Student: Which surface does this nanobody cover on its target, a DUF2188 domain-containing protein from Microbacterium?

Target: MNITWKQADHDVYVATRDGEYAGFVAVDGASHVLHDRHSRRLGSYPSLSAARSALESFGAPASASAHRPRRSARSRRRPSTARSR

Starting nanobody: QVQLQESGGGSVQAGGSLRLSCVASGSGLSITLVDWYRQAPGKQRELVAGIFADGFSHYGDFVKGRFTISRDNAKNTVYLQMDSLKPEDTAVYYCAAYIRLRGRPSETYWGHGTQVTVSS

Computed backbone of the complex, before any changes:
């Protein structure tokens, strides 16, 4: 899950996933408006980090929800994925 | 007052080329992103391409390297060069600009549209 962000204008941050356009955030006052790779609005967030986290959730591989029982990342569908970091 | 004007549409044979232009006019403009969209009869509007203020560009999946978006900041103009046109590219093409006006929130402005018709 490799989303890279860059600032494309003083109030615009563009996301790419593995080099492919994934969307952008436009800052409008206190609102951070997230758009997908088709320039559709996905939501408005109180911070840039919240908007970035939301984009990761929309495009992420299957991963454990915060409250579901865990399984190993490679066994079974529950992806919990691994990120050792 | 912000106005967007598309031009360059028309009819071509399959395999042909067209270049669309989108000119933005108004005072105090700061243009963040210009997108081209298209809409064929009975279909939803879909993103064709977009270009940000720093020149980063992106394309809809169906483009497959056939179209190129570019901008000329001196003329406040964005171009869409369309090559290897196919009949399924037939649609009305709209430019849309995400513009910040001084002292106001950013807004999206739309052009009137220009028809592109590609015949077999």
């Amino acid at each position: 899950m490799n989303i890279t962000w860059k600032q494309a204008d003083h109030d615009v941050y563009v996301a790419t996933r593995d080099g492919e356009y994934a969307g952008f955030v436009a800052v409008d006052g206190a609102s951070h408006v997230l758009h997908d790779r088709h320039s559709r609005r996905l939501g408005s967030y109180p911070s840039l980090s919240a908007a970035r986290s939301a984009l990761e959730s929309f495009g992420a591989p299957a991963s454990a929800s915060a409250h579901r029982p865990r399984r190993s990342a490679r066994s079974r569908r529950r992806p919990s994925t691994a990120r050792s970091r | 007052q912000v106005q967007l004007q598309e031009s360059g549409g028309g009819s071509v044979q399959a395999g042909g080329s067209l270049r669309l232009s989108c000119v933005a006019s108004g005072s105090g403009l700061s243009i963040t992103l210009v997108d081209w969209y298209r809409q064929a009869p009975g279909k939803q509007r879909e993103l064709v391409a977009g270009i940000f203020a720093d020149g980063f560009s992106h394309y809809g999946d169906f483009v497959k390297g056939r179209f190129t978006i570019s901008r000329d900041n001196a003329k406040n103009t964005v171009y869409l060069q369309m090559d290897s046109l196919k009949p399924e590219d037939t649609a009305v093409y709209y430019c849309a600009a995400y513009i910040r006006l001084r002292g106001r929130p950013s807004e999206t402005y739309w052009g009137h549209g220009t028809q592109v018709t590609v015949s077999s």

Tutor: Mostly strands, where the target's V12, V14, Y21 and F24 form a hydrophobic patch, with charged K6, D9 and D11 nearby. Numbering is sequential along each chain, without an antibody scheme. All structures and binding outcomes here are computed, not measured.

Student: What does F52→I/D54→F do to the nanobody?

Tutor: It is predicted to bind worse than the starting design, with no reliable pose. Originally, F52 in CDR2 lies against the target's A8, V12, V14, Y21 and F24, while D54 forms a salt bridge with target K6. Losing either the broad ring or the charge could be responsible.

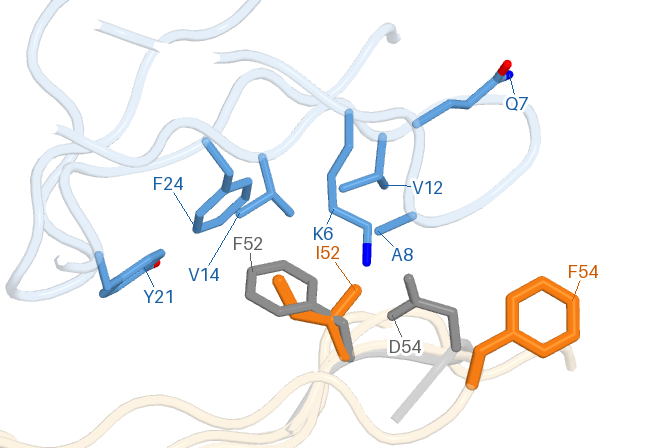
F52→I/D54→F overlaid on the earlier pose near target K6, V14 and F24, with old side chains gray, new ones orange and target residues blue. Here and below, any dashes link polar atoms that lie close in one sampled model; some don't hold up in repeat predictions, and the text doesn't count them.

Student: And F52→I/A53→P?

Tutor: This is predicted to be severely damaging, again without a trustworthy pose. A53 sits against target D9, and proline restricts the backbone there, but its effect cannot be separated from the loss of the neighboring ring.

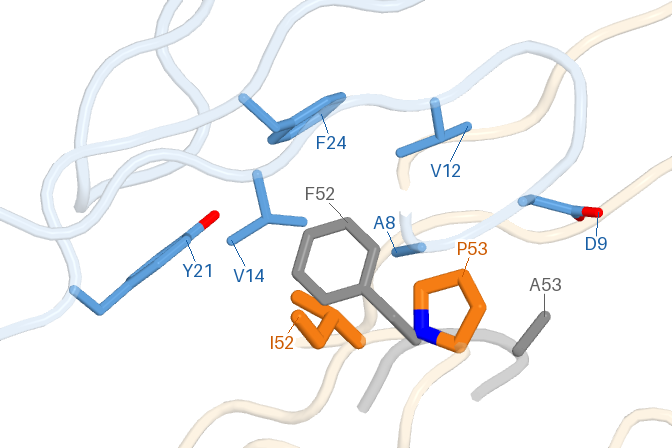
F52→I/A53→P beside target D9, V12, V14 and F24.

Student: What about P105→R in CDR3?

Tutor: It is predicted to be tolerated, leaving binding about the same. Proline only grazes target D28, whereas arginine forms a salt bridge with it, as does the binder's R100. The added contacts bring no clear benefit, so the starting design stays.

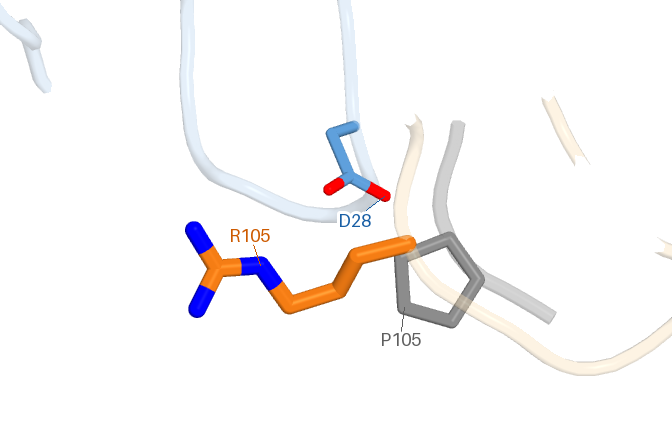
P105→R beside target D28.

Student: How does D35→S in CDR1 fare?

Tutor: It is predicted to be advantageous and becomes the running best. The hydrogen bond from D35 to target S39 disappears, and serine has no lasting contact, but framework Y37 now hydrogen-bonds to the backbone of target H38. That bond also appears with P105→R, so it may not explain the gain. Perhaps a charge is costly to bury here.

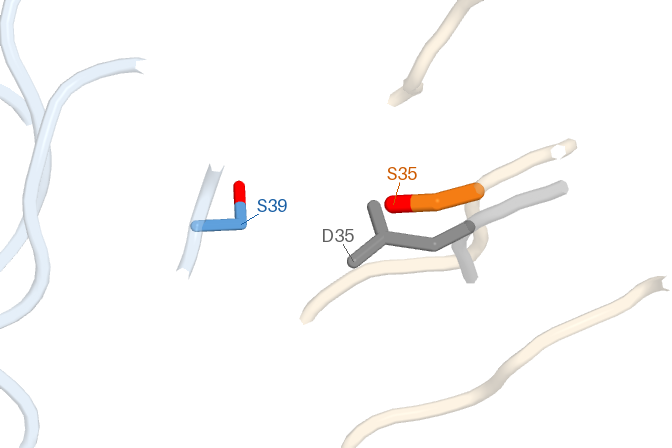
D35→S beside target S39.

Student: With S35 in place, what about L33→F/F56→M?

Tutor: The variant is predicted to bind far worse. CDR1 position 33 still meets target F24. In CDR2, however, F56 covers the target's K6, V14, T16 and Y21, while methionine reaches only V14. A flat ring probably fits that surface better, though L33→F may contribute to the loss.

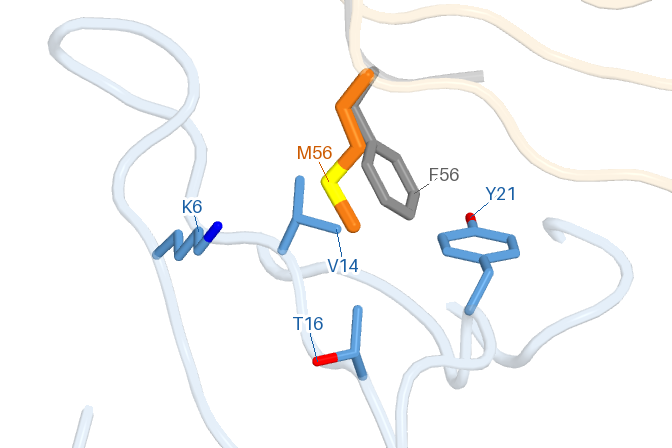
F56→M near target K6, V14, T16 and Y21.

Student: And F52→I/F56→M?

Tutor: That is predicted to be damaging. Isoleucine touches target A8 and V14 but gives up V12, Y21 and F24, and methionine again keeps only V14. The binder shifts, bringing its L33 against target Y21. The two rings appear to help fix its position.

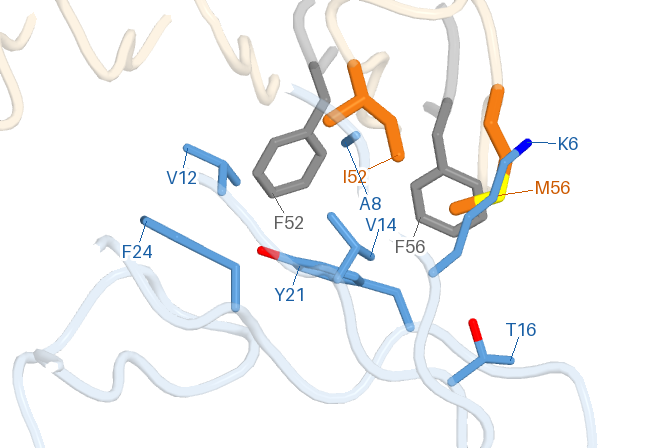
F52→I/F56→M near target V12, V14, Y21 and F24.

Student: What happens with F52→D/Y98→R?

Tutor: Much worse binding is predicted, and no dependable pose emerges. Y98 in CDR3 normally rests on the target's F24, A26 and H35. Both changes put charges where rings meet largely nonpolar surface, probably stripping water from them with little compensation.

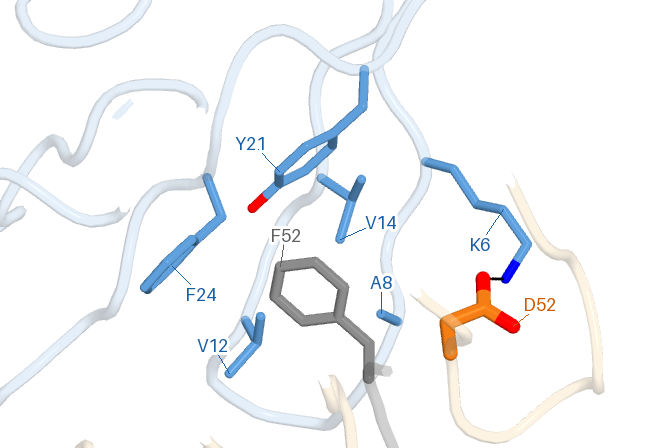
F52→D near target V12, V14, Y21 and F24.

Student: How about V34→A/A53→P?

Tutor: This is predicted to bind better, and both changes join the running best. CDR1 position 34 has no persistent target contact before or after. A53 only brushes target A8 and D9 in the preceding design, while proline settles against D9. It may steady CDR2, but V34→A could also act indirectly. Either way, the earlier result with F52→I does not rule proline out.

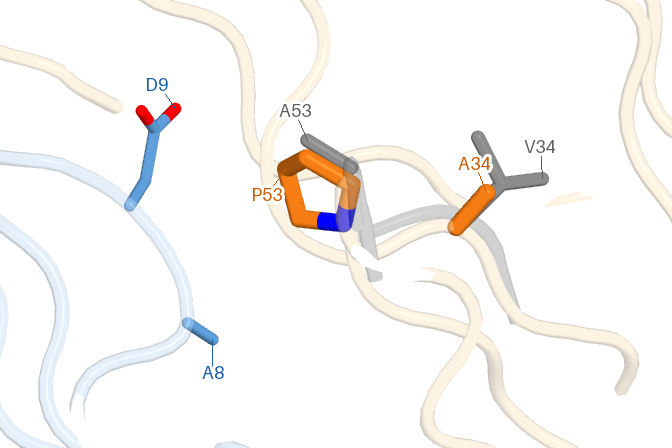
V34→A/A53→P near target A8 and D9, with the old binder overlaid on the new pose.

Student: And T32→I/S106→Q?

Tutor: It is predicted to be strongly advantageous, so both are carried forward. CDR1 position 32 still touches target V12, now with a larger, fully nonpolar side chain that should suit valine. In CDR3, glutamine loses serine's faint contact with target R41. Nearby, the binder's R104 gains a salt bridge to target D28, and its P105 nestles against A26 and D28. Neither change can take sole credit.

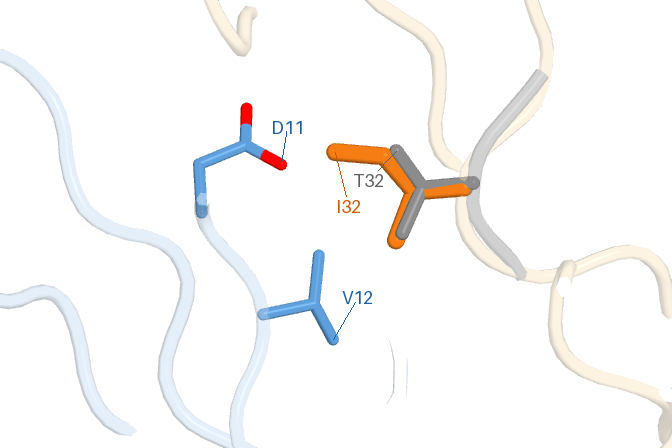
T32→I beside target D11 and V12.

Student: What does L33→G/R100→K do?

Tutor: It is predicted to bind far worse than that new running best. Glycine gives up target F24. R100 in CDR3 pairs with both target D9 and D11, while lysine keeps only D11, perhaps because it lacks arginine's broad charged tip. The pose moves, and the binder's R104 loses its bridge to target D28.

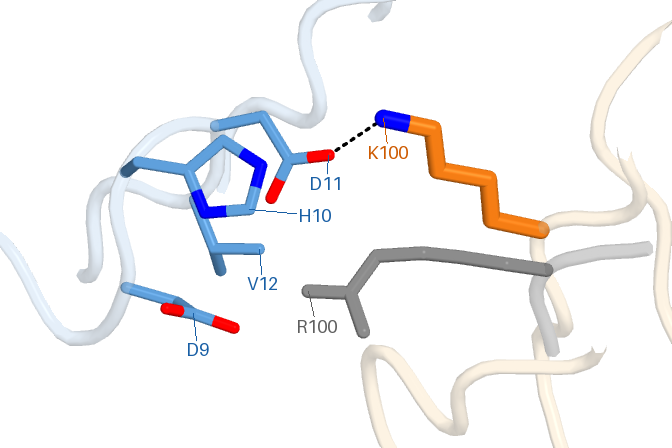
R100→K near target D9 and D11.

Student: What about L33→I/Y98→H?

Tutor: The pair is predicted to be highly damaging. Both residues still touch target F24, but histidine loses tyrosine's contacts with A26 and H35. The binder shifts, and the bridge to target D28 breaks. A smaller, more polar ring may cover too little, although isoleucine's different branching could matter too.

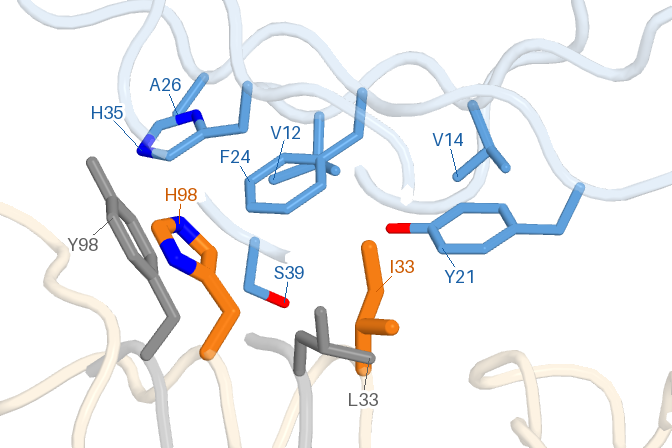
L33→I/Y98→H near target F24, A26 and H35.

Student: And F56→V/R100→D?

Tutor: Binding is predicted to be far worse, with the pose left uncertain. Valine is probably too short to span target V14, T16 and Y21 as F56 does. Aspartate would also put a negative charge beside target D9 and D11, turning attraction into likely repulsion.

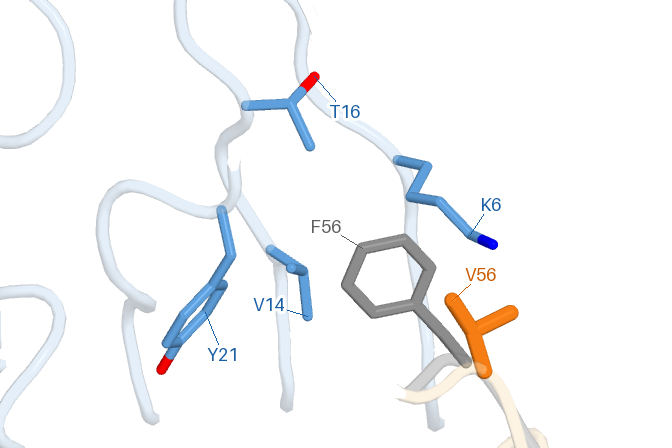
F56→V overlaid on the earlier pose near target V14, T16 and Y21.

Student: How does P53→I/D54→S fare?

Tutor: It is predicted to be very damaging. The new residues keep the contacts with target D9 and A8, respectively, but neutral serine cannot retain the salt bridge to K6. The binder's F56 also loses target Y21, and its R104 loses D28. Both the charge and proline's stiffness may help hold the arrangement.

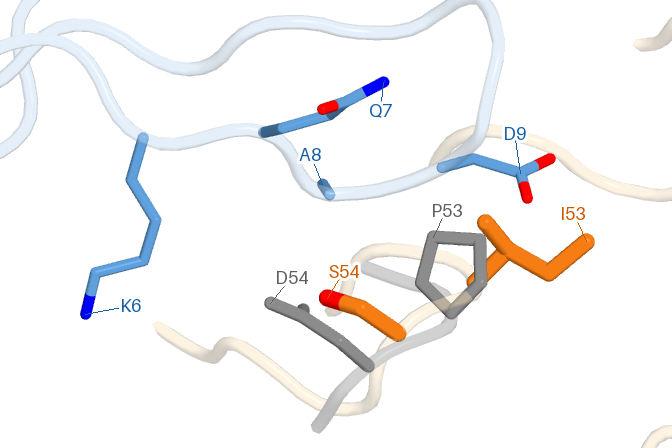
P53→I/D54→S beside target K6, A8 and D9.

Student: What about F52→S/P105→I?

Tutor: This variant is predicted to bind much worse. Serine only skims target A8 and V14, and isoleucine loses proline's hold on A26 and D28. In the shifted pose, the binder's F56 also leaves target V14 and Y21. A small polar residue seems unable to fill in for the ring, though the CDR3 change may share the blame.

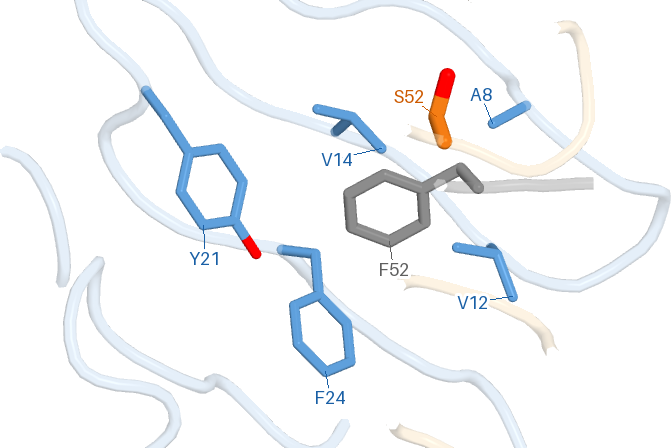
F52→S near target A8, V12, V14, Y21 and F24.

Student: And L33→M alone?

Tutor: It is predicted to be damaging. Methionine touches target F24 just as leucine does, so the contacts do not explain the loss. Since this change stands alone, it suggests that leucine's shape matters beyond simply being hydrophobic.

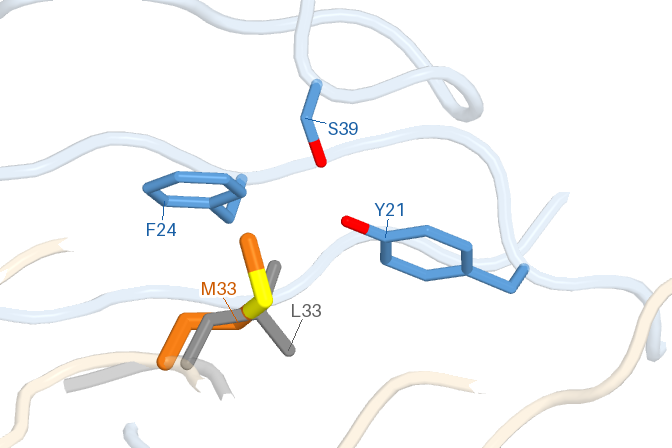
L33→M near target Y21, F24 and S39.

Student: What happens with I32→L/R100→I?

Tutor: Far worse binding is predicted. Leucine keeps target V12, but isoleucine at 100 forfeits the salt bridges to D9 and D11. Elsewhere, the bonds to target H38 and D28 go. The missing positive charge is a plausible cause, though I32→L is never tested separately.

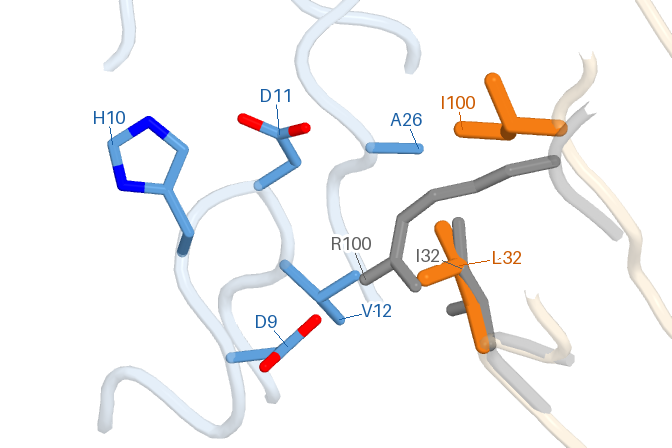
I32→L/R100→I near target D9, D11 and V12.

Student: How about F52→A/D54→W?

Tutor: That is predicted to be severely damaging. Alanine has only a glancing contact with target A8, while tryptophan brushes Q7 and A8 and loses the bridge to K6. The binder repositions, and adding a ring at 54 does not appear to replace the one removed at 52.

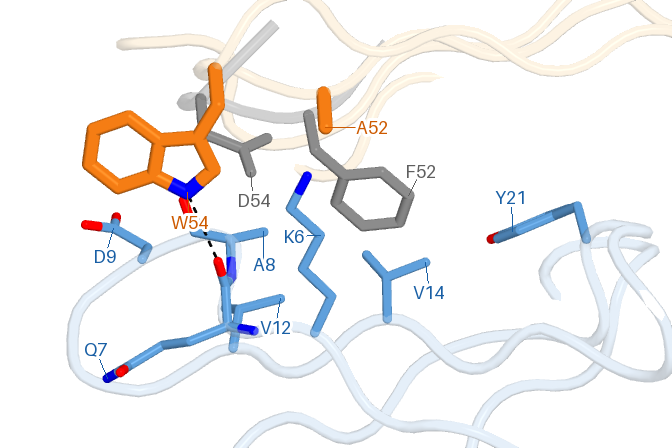
F52→A/D54→W near target K6, Q7, A8 and V14.

Student: And L33→P/R100→I?

Tutor: It is predicted to bind far worse. Proline loses target F24 and may distort CDR1. The pose changes, with isoleucine meeting target Y21 instead of D9 and D11. That new nonpolar contact seems a poor trade, especially as the binder's Y98 and P105 both leave target A26.

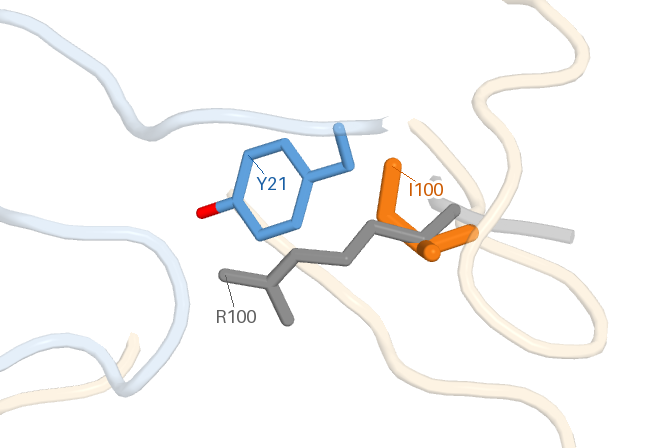
R100→I beside target Y21, with the old binder overlaid on the new pose.

Student: Which design comes out best overall?

Tutor: The one carrying T32→I/V34→A/D35→S/A53→P/S106→Q. It is predicted to bind far better than the start, with a confidently modelled interface.

Final nanobody: QVQLQESGGGSVQAGGSLRLSCVASGSGLSIILASWYRQAPGKQRELVAGIFPDGFSHYGDFVKGRFTISRDNAKNTVYLQMDSLKPEDTAVYYCAAYIRLRGRPQETYWGHGTQVTVSS

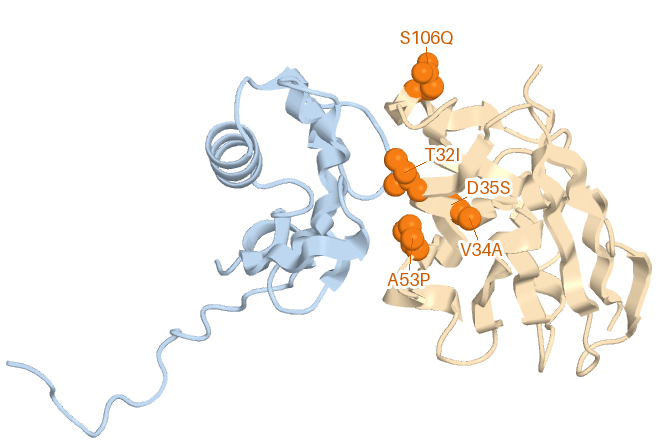
The final complex, with the target pale blue, the binder pale orange and side chains that differ from the start as orange spheres.

Student: So what does this target want from a binder?

Tutor: The predictions favor broad rings over its nonpolar face: binder F52 across target A8, V12, V14, Y21 and F24, F56 on V14, T16 and Y21, and Y98 on F24, A26 and H35. Beside these, they favor the binder's L33 against target F24 and its I32 against V12.

Around that patch, they favor complementary charges: binder D54 for target K6, R100 for D9 and D11, and R104 for D28. The binder's P53 and P105 fit against the acidic edges, and serine is preferred to aspartate at its position 35.

The predictions argue against shrinking or charging the rings, replacing L33 even with similar residues, and giving up D54 or R100. Most of that evidence comes from paired changes, so individual contributions remain uncertain, and an extra salt bridge alone need not improve predicted binding.